A loop glutamate is the most distinctive residue of this site on the target, an ABM domain-containing protein. The starting antibody Fv meets it with both a histidine hydrogen bond and an arginine salt bridge. Nothing here is measured: all structures and binding effects are computational predictions.

Target: MADIVLTRQKVSDGKVPRLKEWMSEIQNREDEAIETLKGGMHAETAFLEHTEDGDFLVYYMKADDIEQAYKAFEDSPHEIDKEHKAVMRDVLETGENVGDFELLYHLSNPEQR

Starting Fv: VH: QVQLQESGPGLVKPSETLSLTCTVSGFSIFFYAWHWVRQAPGKGLEWLGVIALFHITNYNTPFTSRLTISVDTSKNQFSLKLSSVTAADTAVYYCARRKQDALPHWGQGTLVTVSS VL: EIVLTQSPDFQSVTPKEKVTITCRASQSVSNYLHWYQQKPDQSPKLLIKHASTLHSGIPSRFSGSGSGTDFTLTINSLEAEDAATYYCQQSYDKITTFGQGTKLEIK

Modelled complex:
């Protein structure tokens, strides 16, 4: 049974341009980024939420086992993952997940895999 | 039924490193921020620091040169090391979990005495 | 650093009275201000989050109000078990802080 997680983390004032630059670089290195998903991550999607209280990085993640996927990411030999951690440490205010999301349902079209 | 439990030596000599571990049970430590707070005898609460996703840490200003907070996901534990301790570091040390901006879950606390 | 100053430091109170404790922040913390109760030899207990939201399981005689720099914890009809020290805490800044505490004793 797959795990579905949604997280919400505040972006430091003035760091949105750096975050967007990095996310664009990930797209330019798509083959390298996709290789990091093969360790059990089904899908990873990032959004930038704009609010009166600041800007927030919102991640949707689907994995076979989200704890194992995070451990694989933590120990990853891939340069793009090391760079991602460094960018996150630079652009996130505290790194704390300030979201409190409850999954209501999840549907996957088996023909789209 | 999230439970947090501090552990470590109750007595530490001056100039040495204070080392504590918080063991989390009933819940995985992923996705939350994990805090250390202390309280000197007869004094108020003093926030020490936090560790969050991507191992991002924030330390209270007086402790930035002496404090290290780390996480061991395989043991479901997070830890505190405070170097070069003095008698002023004698306190009850609490671990706590942040949720919705507040700290609703606390360990029972452990007294650490710094004495020769 | 955001300094939280509580008032009073200490108050001796009679059961059934209304008790008011204030917390003033050195700069705006919006509504990111939380209240805790600590009884002797116990861990702190969350009472109020986001200035006015009562935490689950906390009696309705506790309430909070305020925004920005000025916040109030109110205990309507004090009970004997409410003898404790009360702390405000701000989570607006990445360096979080607590107020110095307000000790309530039953007279």
């Amino acid at each position: 049974m797959a795990d579905i997680v949604l997280t919400r983390q505040k972006v430091s004032d003035g760091k949105v341009p750096r975050l967007k630059e990095w996310m664009s670089e990930i797209q330019n290195r798509e083959d390298e980024a996709i290789e990091t998903l093969k360790g059990g991550m089904h899908a990873e999607t990032a959004f930038l939420e704009h609010t009166e209280d600041g800007d927030f990085l919102v991640y949707y993640m689907k994995a076979d086992d989200i704890e194992q996927a995070y451990k694989a990411f933590e120990d990853s030999p891939h340069e793009i993952d090391k760079e991602h951690k460094a960018v996150m440490r630079d652009v996130l205010e505290t790194g704390e997940n300030v979201g409190d999301f409850e999954l209501l349902y999840h549907l996957s079209n088996p023909e789209q895999r | 039924q999230v439970q947090l439990q501090e552990s470590g030596p109750g007595l530490v000599k001056p100039s040495e490193t204070l080392s504590l571990t918080c063991t989390v049970s009933g819940f995985s430590i992923f996705f939350y921020a994990w805090h250390w707070v202390r309280q000197a005898p007869g004094k108020g609460l003093e926030w020490l620091g936090v560790i969050a996703l991507f191992h991002i840490t924030n330390y209270n200003t007086p402790f930035t040169s002496r404090l290290t907070i780390s996480v061991d996901t395989s043991k479901n534990q997070f830890s505190l090391k405070l170097s070069s301790v003095t008698a002023a570091d004698t306190a009850v040390y609490y671990c706590a979990r942040r949720k919705q901006d507040a700290l609703p879950h606390w360990g029972q606390g452990t007294l650490v005495t710094v004495s020769s | 650093e955001i300094v939280l100053t509580q008032s009073p430091d200490f108050q001796s109170v009679t059961p059934k009275e209304k008790v008011t404790i204030t917390c003033r922040a050195s700069q705006s913390v919006s509504n990111y201000l939380h209240w805790y109760q600590q009884k002797p030899d116990q861990s702190p207990k969350l009472l109020i989050k986001h200035a006015s939201t009562l935490h689950s399981g906390i009696p309705s005689r506790f309430s909070g109000s305020g925004s920005g720099t000025d916040f109030t914890l109110t205990i309507n009809s004090l009970e004997a078990e409410d003898a404790a020290t009360y702390y405000c805490q701000q989570s607006y800044d990445k360096i979080t802080t607590f107020g110095q505490g307000t000790k309530l004793e039953i007279k």

That glutamate is Glu96, and its partners are VH His35 and VH Arg98. Binder residues carry a VH or VL label, and unlabelled residues belong to the target. Numbering is sequential along each chain. Each mutant is compared with the parent sequence, meaning the best design so far.

## Mutant 1: VH L53Q and VL Y92W

Predicted affinity rises sharply for this mutant. VH Leu53 only grazes Gln9, Tyr70 and Gly95, whereas glutamine hydrogen bonds to Gln9. VL Tyr92 has no steady contact, but tryptophan rests against Asp53. Elsewhere, VL Lys94 reaches Glu93 and VH Ser28 loses its hydrogen bond to Glu67. Either substitution could explain the gain, and both carry forward.

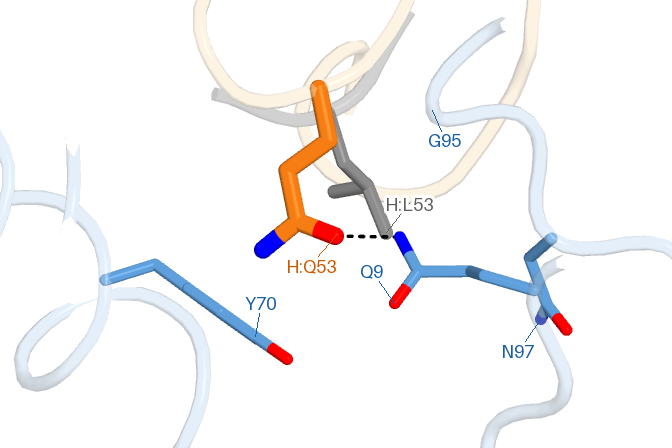
VH L53Q near Gln9, Tyr70 and Gly95, with the old side chain gray, the new one orange and target residues blue. Dashes in these pictures mark polar contacts in a single prediction; some don't hold up in repeat predictions, and the text doesn't count them.

## Mutant 2: VH I56T

This mutant is predicted to be a far weaker binder than the parent sequence. VH Ile56, in CDR-H2, lies against Arg89, Leu92 and Thr94. With threonine, the complex cannot be modelled reliably. Threonine keeps the branching but is smaller and more polar, so lost hydrophobic packing is a plausible cause. Isoleucine stays.

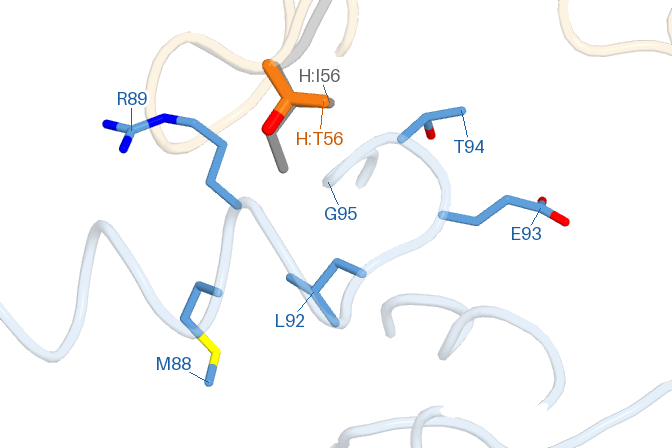
VH I56T beside Arg89, Leu92 and Thr94.

## Mutant 3: VH S28F and VH I56Q

The binder bearing these substitutions is expected to stick far worse than the parent sequence. VH Phe28 extends serine's Glu67 contact to Tyr70 and Lys71. VH Gln56 still touches Thr94, but trades packing against Arg89 and Leu92 for hydrogen bonds to the backbone of Leu92, Glu93 and Gly95. This fits a need for nonpolar packing at VH 56, although the phenylalanine may also contribute. Neither is kept.

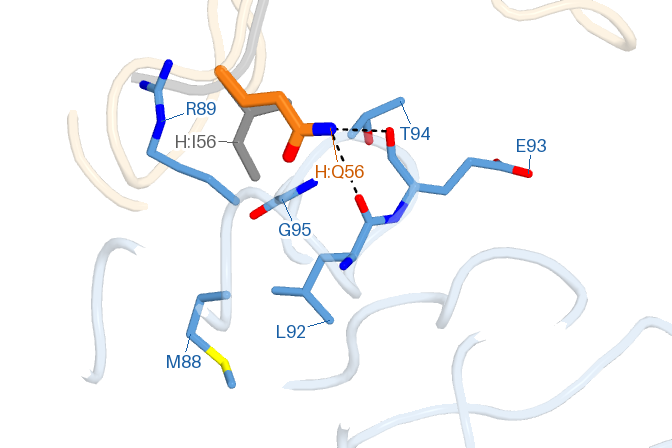
VH I56Q beside Arg89 and the Leu92 to Gly95 stretch.

## Mutant 4: VH S28P and VH F31G

The affinity prediction shows no real departure from the parent sequence, which is retained. VH Pro28 touches Glu67 as serine does. VH Phe31 covers Val5, Ile66 and Tyr70, while glycine only brushes Tyr70. That ring may matter less than its contacts suggest, unless proline compensates for its removal.

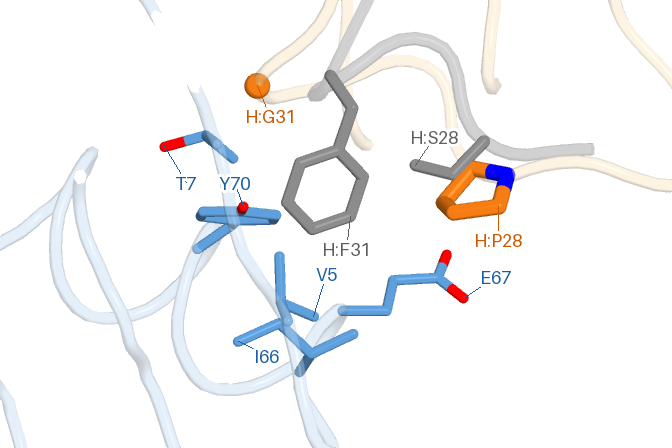
VH F31G and VH S28P near Val5, Ile66, Glu67 and Tyr70.

## Mutant 5: VH F54Y

This mutant is predicted to bind more avidly and becomes the parent sequence. Both rings sit against Phe73, Lys85, Met88 and Leu92, and both residues hydrogen bond to Arg89 through their backbone. Tyrosine preserves the aromatic fit to this largely hydrophobic patch, but the unchanged contacts don't explain its advantage.

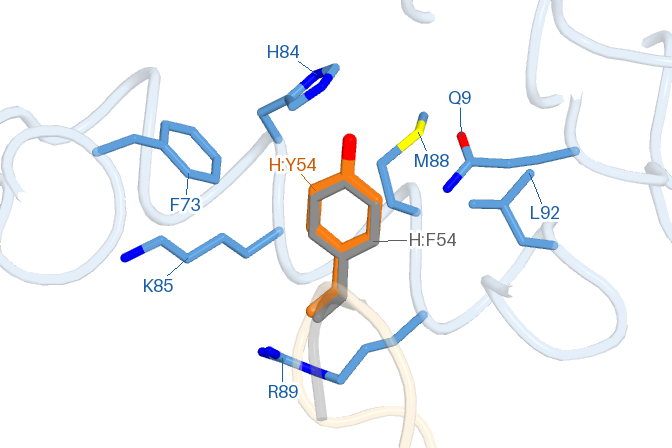
VH F54Y among Phe73, Lys85, Met88, Arg89 and Leu92.

## Mutant 6: VH Q100G

With VH Q100G in place, the modelled binder appears to outbind the parent sequence. This CDR-H3 glutamine touches and hydrogen bonds to Asp100, while glycine only skims Asn97 through Asp100. However, VH Lys99 now contacts Asp100, VH Val50 contacts Glu96, and VH Phe31 contacts Glu67. Removing the side chain may let other residues settle closer. Glycine carries forward.

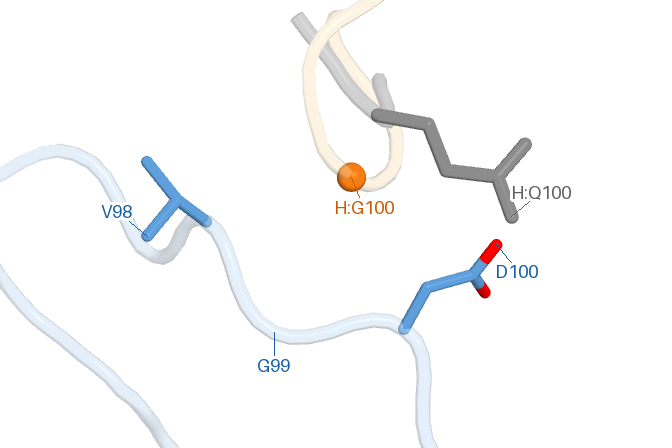
VH Q100G beside Val98, Gly99 and Asp100.

## Mutant 7: VH H55D

Computed affinity stays about level with the parent sequence. VH His55 hydrogen bonds to Glu74, whereas aspartate forms a salt bridge with Arg89. VH Phe30 also exchanges its Glu74 contact for Glu67. One polar partnership seems to replace another at little net cost, and histidine stays.

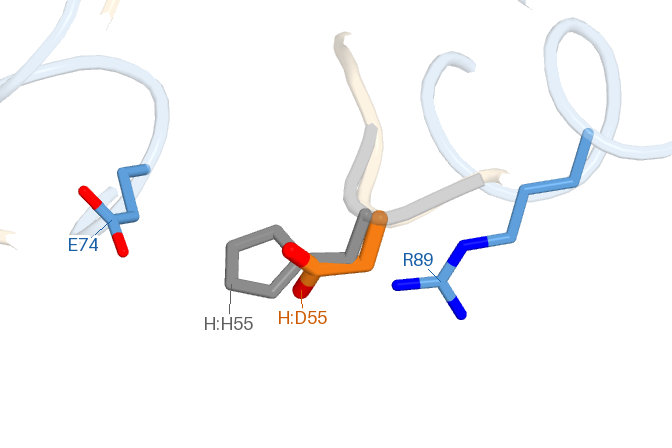
VH H55D with Glu74 and Arg89.

## Mutant 8: VH F31W and VH A52T

This pair gives a much weaker predicted binder than the parent sequence and is dropped. VH Trp31 gives up phenylalanine's Ile66 and Glu67 contacts, lying against Tyr70 and Phe73 and hydrogen bonding to the Tyr70 backbone. VH Phe30 loses Tyr70 and Lys71. VH Thr52 keeps alanine's contacts with Gly95 and Glu96 and adds a hydrogen bond to the Thr94 backbone. The extra bulk may distort the fit, but neither substitution is isolated.

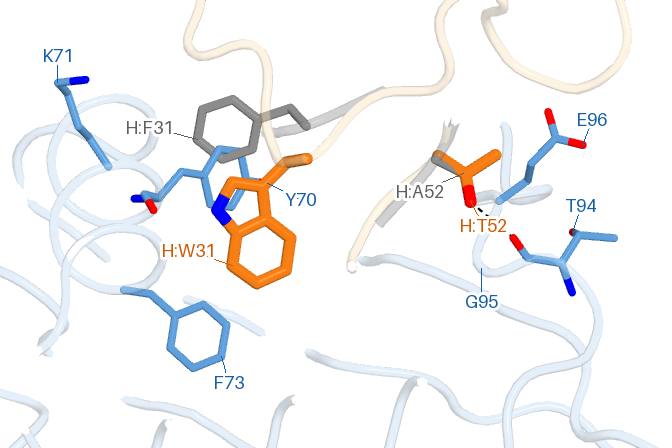
VH F31W and VH A52T near Tyr70, Phe73, Thr94 and Glu96, with the old binder laid onto the new pose.

## Mutant 9: VH Q53N and VH I56Y

The binder carrying both is predicted to stick far worse than the parent sequence, so neither is kept. VH Gln53 normally bonds to Gln9, and VH Ile56 rests on Arg89 and Thr94. The mutant has no dependable binding geometry. Asparagine may be too short, or tyrosine too bulky and polar.

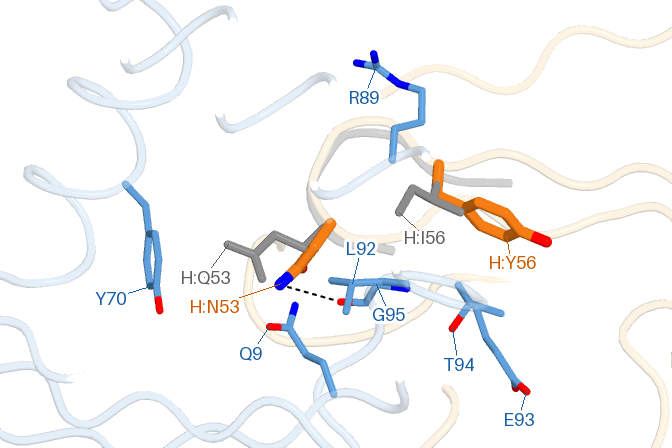
VH I56Y and VH Q53N near Gln9, Arg89 and Thr94.

## Mutant 10: VH A52N

The affinity prediction is a steep decline from the parent sequence. VH Ala52 tucks against Gly95 and Glu96, and asparagine yields no trustworthy complex. Space against this loop is probably tight, which also fits the threonine in mutant 8. Alanine stays.

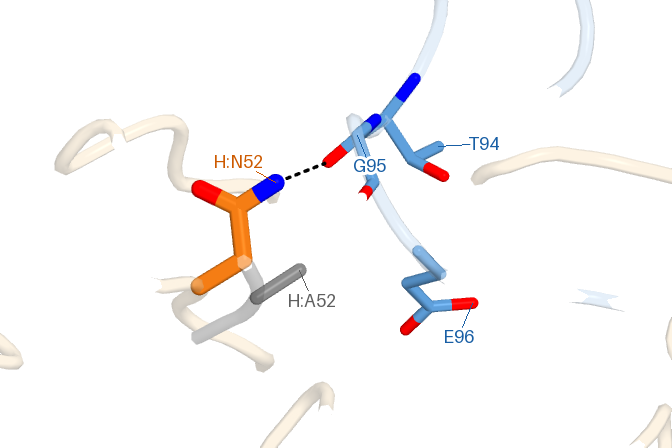
VH A52N beside Thr94, Gly95 and Glu96.

## Mutant 11: VH Y54R

This mutant is expected to bind far less avidly than the parent sequence and is discarded. VH Tyr54 nestles among Phe73, Lys85, Met88 and Leu92, while the arginine version cannot be placed with confidence. A flexible, charged side chain is probably a poor replacement for a ring here.

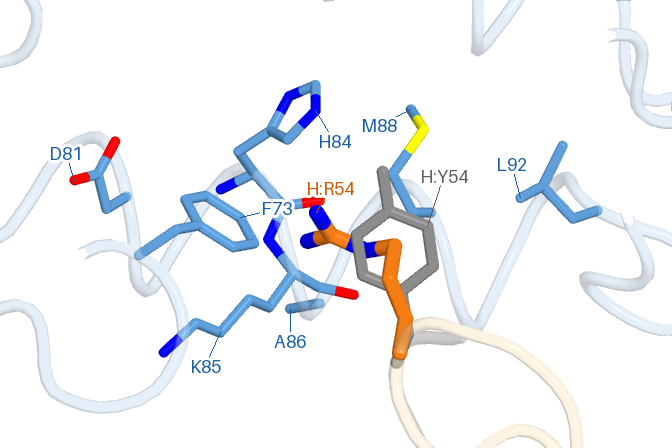
VH Y54R near Phe73, Lys85, Met88 and Leu92, with the mutant laid onto the earlier design's pose.

## Mutant 12: VH Q53S and VL Y32K

With these in place, the modelled binder appears to underperform the parent sequence badly. VH Ser53 retains a hydrogen bond to Gln9 and adds bonds to the Gly95 backbone. VL Tyr32 lies against Asp53 and hydrogen bonds to it, whereas lysine hardly reaches it despite the complementary charge. Losing the tyrosine may be the larger cost, though the pair can't establish that. Both are dropped.

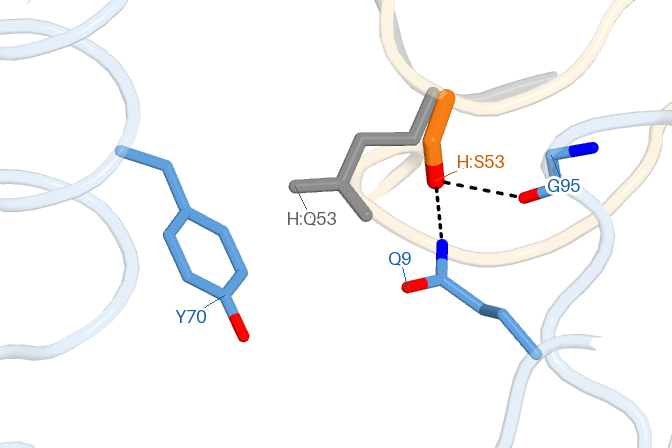
VH Q53S near Gln9, Tyr70 and Gly95.

## Mutant 13: VH F31V and VH Q53V

Predicted affinity falls, and the parent sequence stands. VH Val31 keeps Tyr70 but loses Ile66 and Glu67. VH Val53 has no side-chain group to hydrogen bond with Gln9. Since mutant 4 tolerates glycine at VH 31, the missing hydrogen bond is the likelier cause, though unproven.

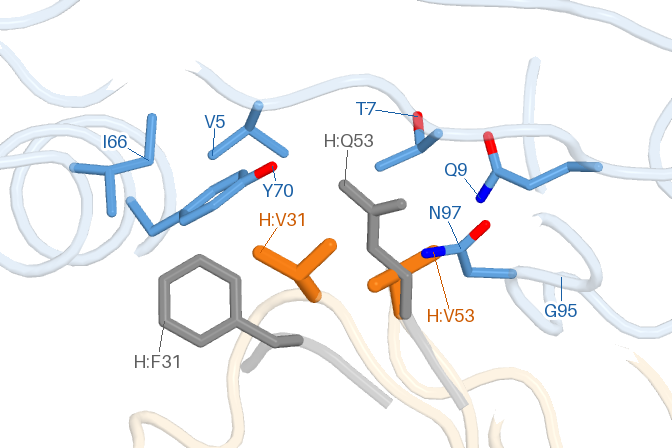
VH F31V and VH Q53V near Gln9, Ile66, Tyr70 and Gly95.

## Mutant 14: VH A33D and VH N58S

This mutant is computed to be a stronger binder and becomes the parent sequence. VH Asp33 keeps alanine's Glu96 contact and adds a hydrogen bond to the Asn97 backbone, which may offset placing a negative charge near Glu96. VH Asn58 lightly touches Glu93 and Thr94, and serine only Thr94. VH Ser28 also regains its hydrogen bond to Glu67. The credit belongs to the pair.

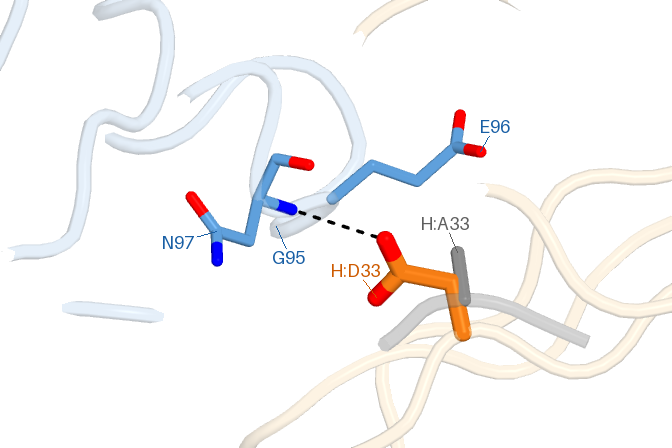
VH A33D beside Gly95, Glu96 and Asn97.

## Mutant 15: VH Y54D

The binder bearing VH Y54D is predicted to stick far worse than the parent sequence. Aspartate removes the ring that meets Phe73, Lys85, Met88 and Leu92, and no reliable complex emerges. With arginine faring similarly, this patch seems to prefer an aromatic to either charge. Tyrosine stays.

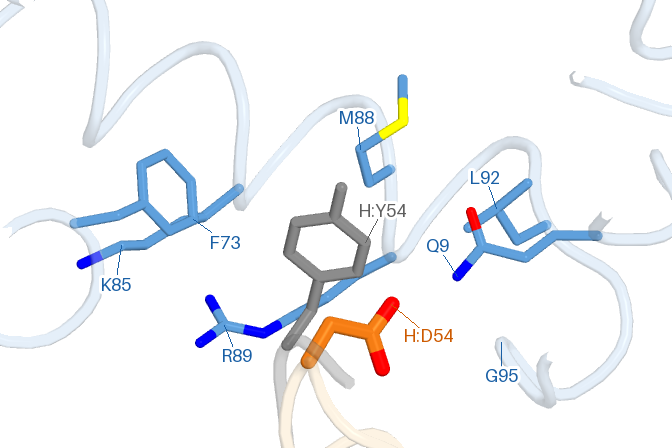
VH Y54D near Phe73, Lys85, Met88 and Leu92, with the mutant laid onto the earlier design's pose.

## What this target wants

The best design combines VH A33D, L53Q, F54Y, N58S and Q100G with VL Y92W. It is predicted to bind far better than the start, with a confidently modelled interface.

Final Fv: VH: QVQLQESGPGLVKPSETLSLTCTVSGFSIFFYDWHWVRQAPGKGLEWLGVIAQYHITSYNTPFTSRLTISVDTSKNQFSLKLSSVTAADTAVYYCARRKGDALPHWGQGTLVTVSS VL: EIVLTQSPDFQSVTPKEKVTITCRASQSVSNYLHWYQQKPDQSPKLLIKHASTLHSGIPSRFSGSGSGTDFTLTINSLEAEDAATYYCQQSWDKITTFGQGTKLEIK

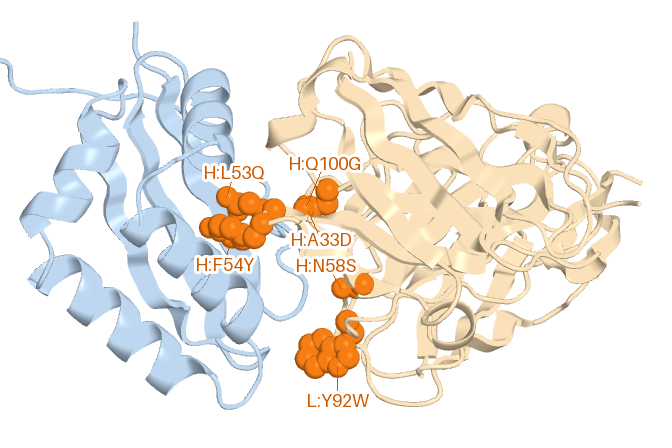
The whole final complex, with the target pale blue, the binder pale orange and side chains that differ from the start as orange spheres.

The predictions favor a closely fitted CDR-H2: a small alanine at VH 52 against Gly95 and Glu96, an aromatic at VH 54 (preferably tyrosine) against Phe73, Met88 and Leu92, and nonpolar isoleucine at VH 56. Paired substitutions also support VH Gln53 facing Gln9, and the aromatics VL Tyr32 and VL Trp92 at Asp53. VH His35 and VH Arg98 hold Glu96 in the final model, although neither is varied. Nearby, the predictions favor VH Gly100 and the combination of VH Asp33 with VH Ser58.

They argue against charge at VH 54, extra bulk at VH 52 and polar replacements at VH 56. Be wary of trading existing packing for new hydrogen bonds, since several mutants that do so have much weaker predicted binding.